Designing an antibody Fv against a putative transposase

The target is a putative transposase from Gammaproteobacteria: MTRFAERFLEKGRDEGREEGIGQGEARVLLRQLTLKFGPLPDPVRARIESADADTLLRWSERVLTADQLEDVLGA

The starting Fv, with VH and VL each numbered sequentially: VH: EVQLVQSGAEVKKPGASVKVSCKASGYTFTGYAMHWVRQAPGQGLEWIGYISPGSGTATYRRKFQGRVTMTADTSTSTVYMELSSLRSEDTAVYYCARISSPTPAFHYWGQGTLVTVSS VL: DVQVTQSPSSLSASVGDRVTITCRSSQSVLDYFGISLLSWYLHKPGKAPQLLIYEASKRASGVPDRFSGSGSGTDFTLTISSLQPEDFATYYCQQTYYSPYTFGQGTKVEIK

All structures and binding effects here come from computation, not experiment.

What happens when VH Tyr32, in CDR-H1, changes to Ile?

Result: A predicted gain, and this mutant becomes the incumbent, the design on which the next substitution is made and judged. Both side chains rest against target Leu35, but new contacts appear between VH Ile99 and target Thr34 and between VL Ile35 and target Arg27. The smaller residue may let the loops settle differently.

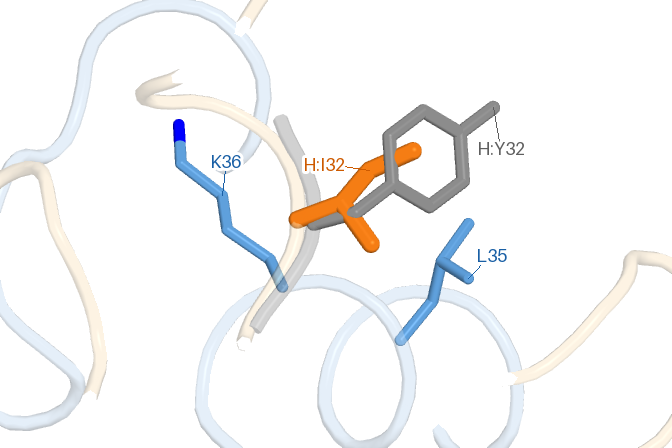
VH Tyr32 to Ile near target Leu35 and Lys36, with the old side chain gray, the new one orange and target residues blue. Dashes in these pictures mark polar contacts in a single prediction; only those that persist from model to model count as bonds in the text.

How does VH Ser101 to Glu, in CDR-H3, fare?

Result: Predicted binding is about the same, so the incumbent stays. Serine has no stable partner, whereas glutamate reaches target Leu35, a nonpolar side chain that offers nothing to its charge.

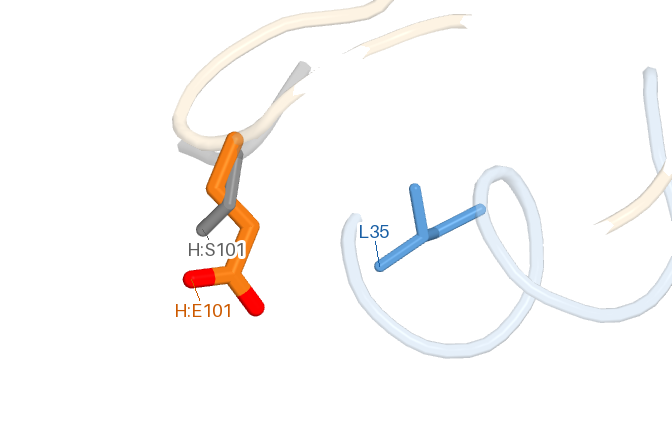
VH Ser101 to Glu beside target Leu35.

What comes of VH Ile99 to Leu, also in CDR-H3?

Result: The substitution brings a predicted gain and is kept. Both isomers touch target Thr34 and Leu35, so the contacts alone do not explain the difference. Leucine branches farther from the backbone and may fit this patch more comfortably.

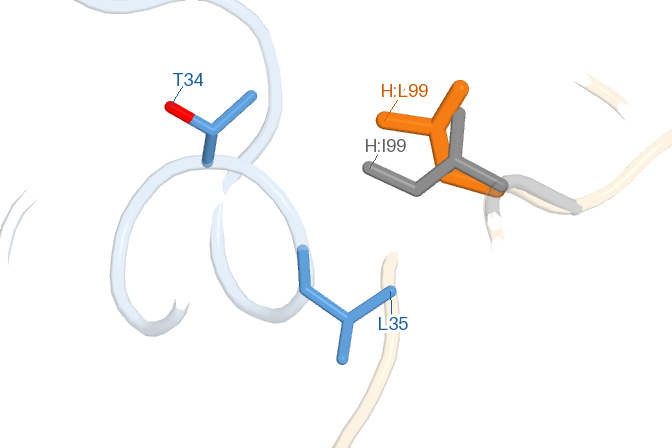
VH Ile99 to Leu with target Thr34 and Leu35.

What does VL Ser99 to Leu do in CDR-L3?

Result: It causes a large predicted loss and is dropped. Leucine still meets target Pro39, but VH Tyr50 loses target Phe37 and VH Leu99 loses target Thr34. The added bulk plausibly shifts the target away from VH.

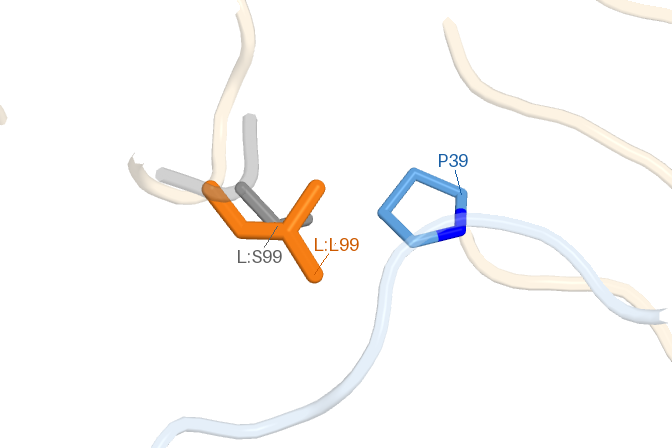
VL Ser99 to Leu beside target Pro39.

What is the effect of VL Tyr98 to Phe, in the same loop?

Result: The prediction hardly moves, and tyrosine stays. It only grazes target Asp42, and phenylalanine finds no lasting contact, so the hydroxyl appears to contribute little.

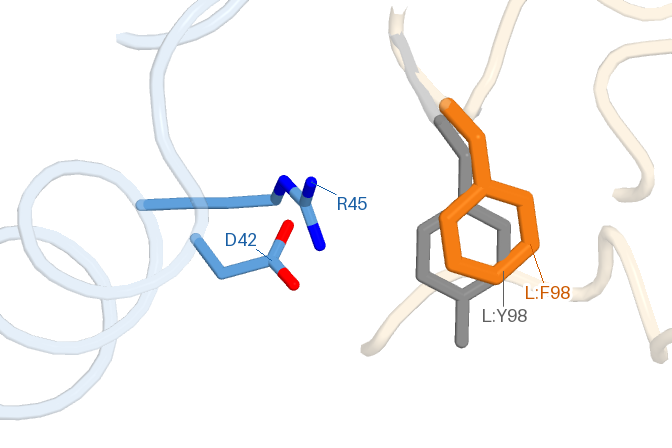
VL Tyr98 to Phe near target Asp42 and Arg45.

How does the design respond to VH Ala33 to Trp, in CDR-H1?

Result: The predicted loss is large, and alanine is retained. Its backbone hydrogen-bonds to the backbone of target Leu35 and Lys36. Such a close approach probably leaves no room for an indole ring, though the mutant cannot be placed reliably enough to tell.

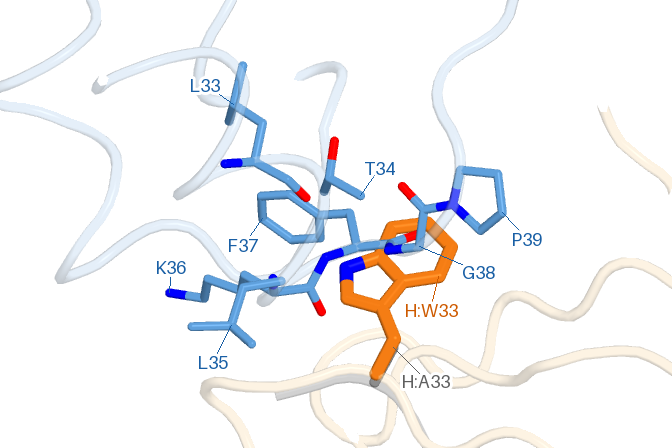
VH Ala33 to Trp laid onto the earlier design's pose, with target Leu33 through Pro39.

What follows from pairing VL Tyr32 to Pro, in CDR-L1, with VL Tyr97 to Asp, in CDR-L3?

Result: There is no clear predicted change, and neither is kept. Proline preserves the contact with target Glu49 and adds target Leu30. Aspartate retains the backbone hydrogen bond to target Arg45 and trades ring packing for a salt bridge to it. The substitutions could each be neutral, or they could cancel.

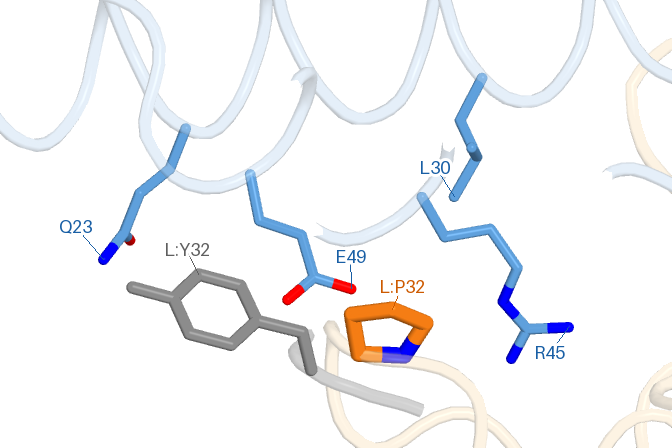
VL Tyr32 to Pro with target Gln23, Leu30, Arg45 and Glu49.

What about VH Ser55 to Ala, in CDR-H2?

Result: The mutant is predicted to be level with the incumbent, which stands. Either residue makes a backbone-to-backbone hydrogen bond with target Asp67, an interaction that needs no side-chain hydroxyl.

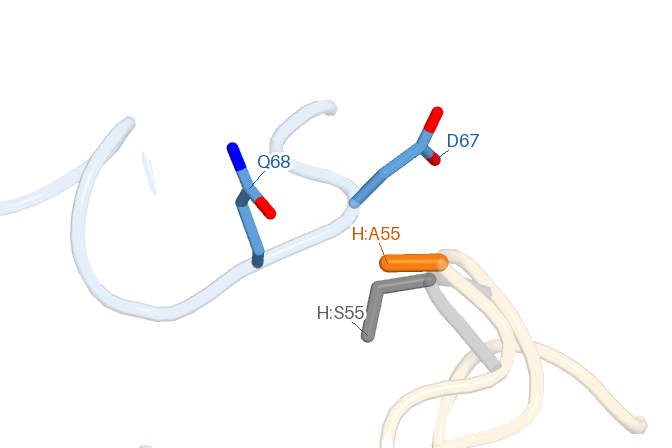
VH Ser55 to Ala near target Asp67 and Gln68.

How does VH Tyr50 to Arg, also in CDR-H2, turn out?

Result: A large predicted loss rules it out. Like tyrosine, arginine lies along target Phe37, Gly38 and Pro39. It adds a hydrogen bond to the Phe37 backbone, and VH Ser55 gains one to the backbone of target Asp67, while VH Ser52 stops touching Phe37. The new bonds apparently cannot make up for replacing an aromatic ring with a charge on this nonpolar stretch.

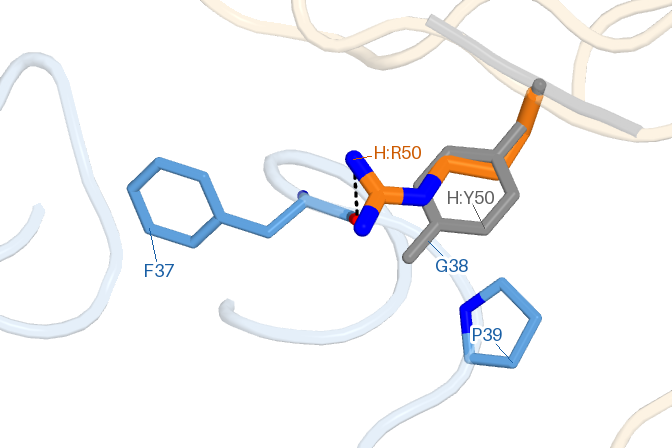
VH Tyr50 to Arg with target Phe37, Gly38 and Pro39.

What happens with VH Gly54 to Ala, farther along that loop?

Result: The prediction is essentially unchanged, so glycine remains. The added methyl turns a glancing approach to target Asp67 into a contact, but VH Leu99 parts from target Thr34, perhaps offsetting it.

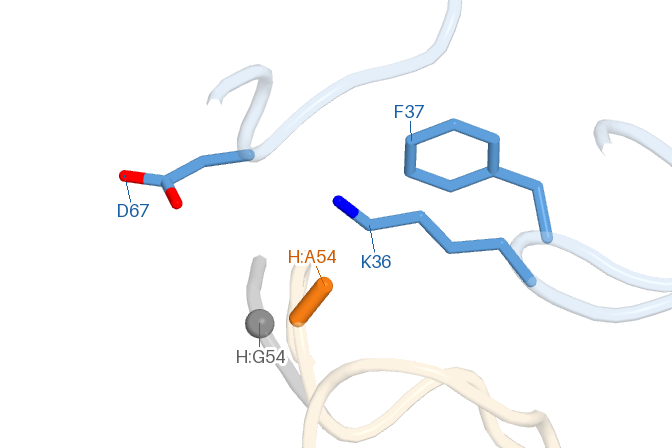
VH Gly54 to Ala near target Lys36, Phe37 and Asp67.

What does VL Tyr101 to Glu do in CDR-L3?

Result: The mutant shows a large predicted loss and is discarded. Glutamate keeps tyrosine's contact with target Pro39, but VL Ser99 loses its own. A carboxylate is probably costly to shield from water against proline's nonpolar ring.

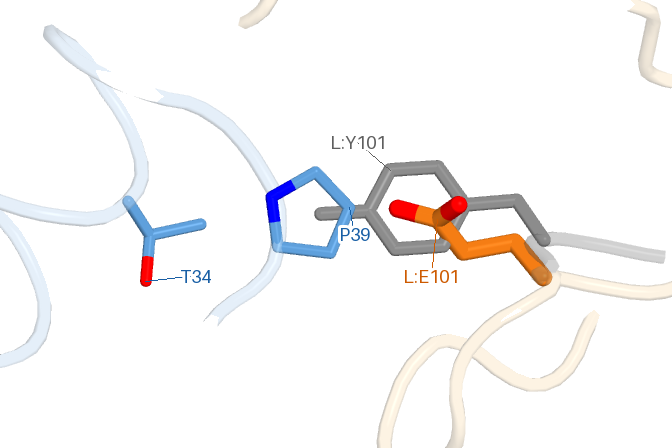
VL Tyr101 to Glu with target Thr34 and Pro39.

How does VL Tyr101 to Leu compare with the incumbent?

Result: This too is a large predicted loss and is set aside. Leucine still touches target Pro39, and VH Tyr50 gains a hydrogen bond to the backbone of target Phe37, so the contacts give no obvious cause. Hydrophobicity alone seems insufficient here.

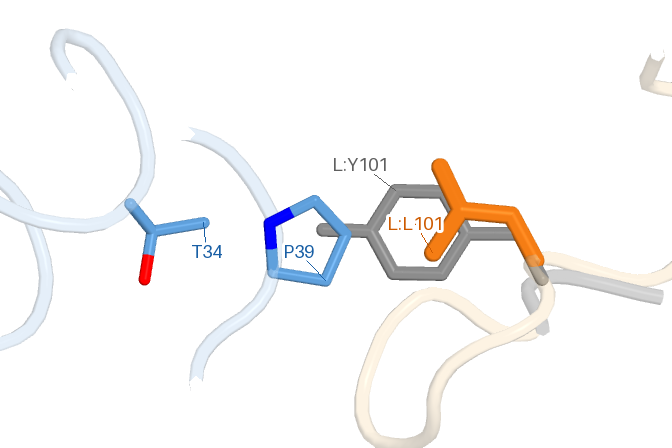
VL Tyr101 to Leu with target Thr34 and Pro39.

What comes of VL Tyr101 to Arg?

Result: Another large predicted loss leaves tyrosine in place. The mutant's binding geometry is too uncertain to assign contacts. Since acidic, aliphatic and basic replacements all fare badly, target Pro39 likely prefers the flat aromatic face of tyrosine.

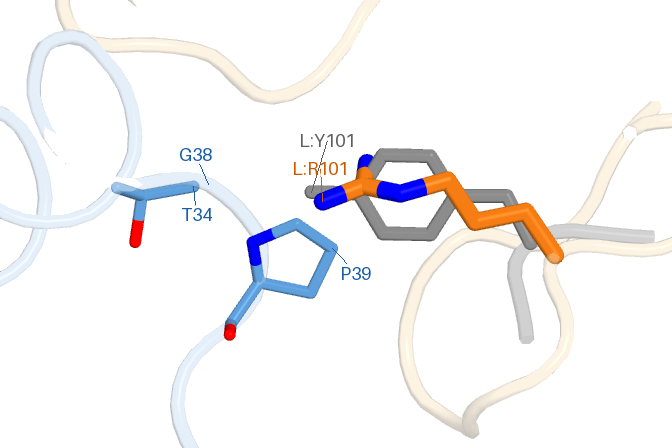
VL Tyr101 to Arg laid onto the earlier design's pose, with target Thr34, Gly38 and Pro39.

What is the effect of VH Pro104 to His, in CDR-H3?

Result: Predicted binding holds steady, and the incumbent stays. Proline only brushes target Thr34, while histidine sits against both it and target Arg31. Losses in CDR-H2 may balance this: VH Tyr50 and Ser52 no longer pack against target Phe37, and VH Ser55 loses its backbone bond to target Asp67.

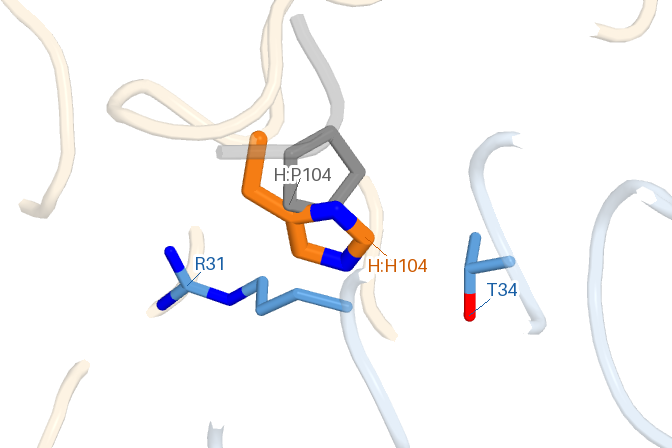
VH Pro104 to His near target Arg31 and Thr34.

What happens when VH Ser101 to Glu is combined with VL Tyr32 to Ser?

Result: The pair yields a predicted gain, and both are carried forward. In CDR-H3, glutamate firms up a marginal contact with target Leu35. In CDR-L1, serine hydrogen-bonds to target Glu49, a natural partner for a hydroxyl, where tyrosine simply leaned against it. The glutamate alone is neutral in an earlier incumbent, which hints at a role for the serine, but that substitution is not tested separately.

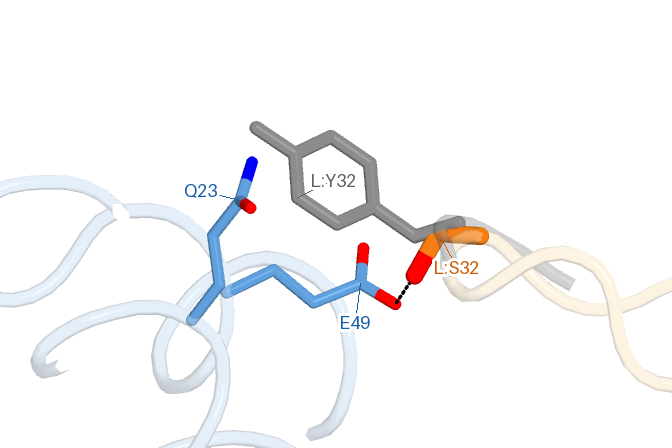
VL Tyr32 to Ser with target Gln23 and Glu49.

How do VH Ile32 to Tyr and VH Pro104 to Leu fare together?

Result: A predicted gain makes this mutant the incumbent. The restored CDR-H1 tyrosine touches target Leu35, as isoleucine does. In CDR-H3, leucine exchanges proline's contact with target Thr34 for target Arg31 and Leu35. VH Glu101 gains a backbone hydrogen bond to that arginine, while VH Leu99 loses touch with target Leu35. The new leucine may cover this end of the target helix better, but the credit belongs to the pair.

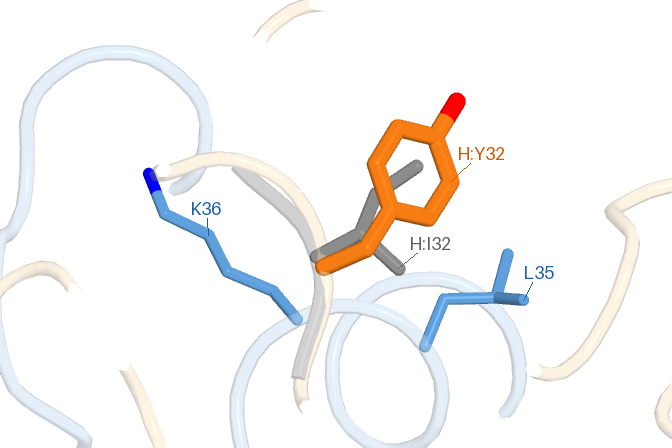
VH Ile32 to Tyr near target Leu35 and Lys36.

What does VL Phe33 to Tyr do in CDR-L1?

Result: Neither a gain nor a loss is predicted, so phenylalanine stays. Both rings lie against target Arg27 and Leu30. Tyrosine adds a hydrogen bond to the Arg27 backbone but gives up target Ala26, seemingly an even trade.

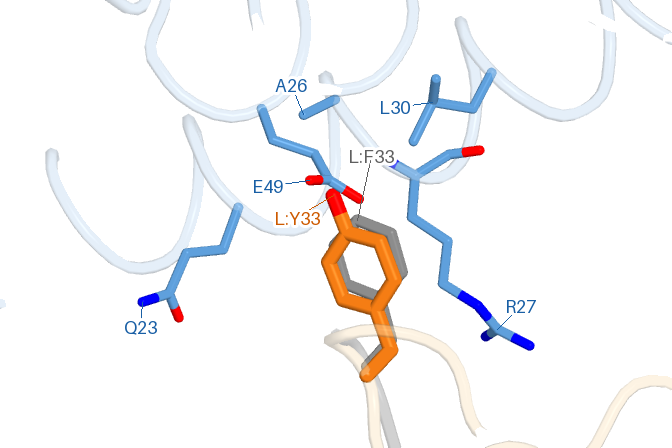
VL Phe33 to Tyr with target Gln23, Ala26, Arg27, Leu30 and Glu49.

The best design carries VH Ile99 to Leu, VH Ser101 to Glu, VH Pro104 to Leu and VL Tyr32 to Ser, with VH position 32 back at tyrosine. It shows a large predicted gain over the start, and its interface is modelled with confidence.

Its sequence: VH: EVQLVQSGAEVKKPGASVKVSCKASGYTFTGYAMHWVRQAPGQGLEWIGYISPGSGTATYRRKFQGRVTMTADTSTSTVYMELSSLRSEDTAVYYCARLSEPTLAFHYWGQGTLVTVSS VL: DVQVTQSPSSLSASVGDRVTITCRSSQSVLDSFGISLLSWYLHKPGKAPQLLIYEASKRASGVPDRFSGSGSGTDFTLTISSLQPEDFATYYCQQTYYSPYTFGQGTKVEIK

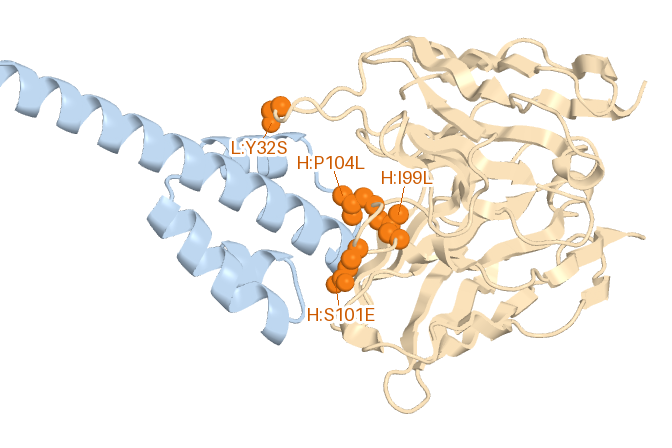
The whole final complex, with the target pale blue, the binder pale orange and side chains that differ from the start as orange spheres.

Against this target, the predictions favor a close fit around its stretch from Leu35 to Pro39. That means aromatic rings at VH Tyr50 and VL Tyr101 against target Pro39, a small residue at VL Ser99 beside them, and another at VH Ala33, whose backbone pairs with the target's. Around target Arg31 and Leu35, they favor leucine at VH 99 and, in the combinations tried, VH Glu101, Leu104 and Tyr32. In that setting, a small hydrogen-bond donor at VL 32 suits target Glu49. The best design also retains a ring at VL 33 against target Arg27 and Leu30, the backbone bond from VL Tyr97 to target Arg45, and a salt bridge from VL Glu55 to target Arg31 that no mutant probes.

The predictions disfavor bulk at VH 33 or VL 99, arginine at VH 50, and charged or aliphatic replacements at VL 101. Added contacts at VH 54 or VL 33 bring no clear benefit, and extra hydrogen bonds do not make up for losing either aromatic partner of target Pro39.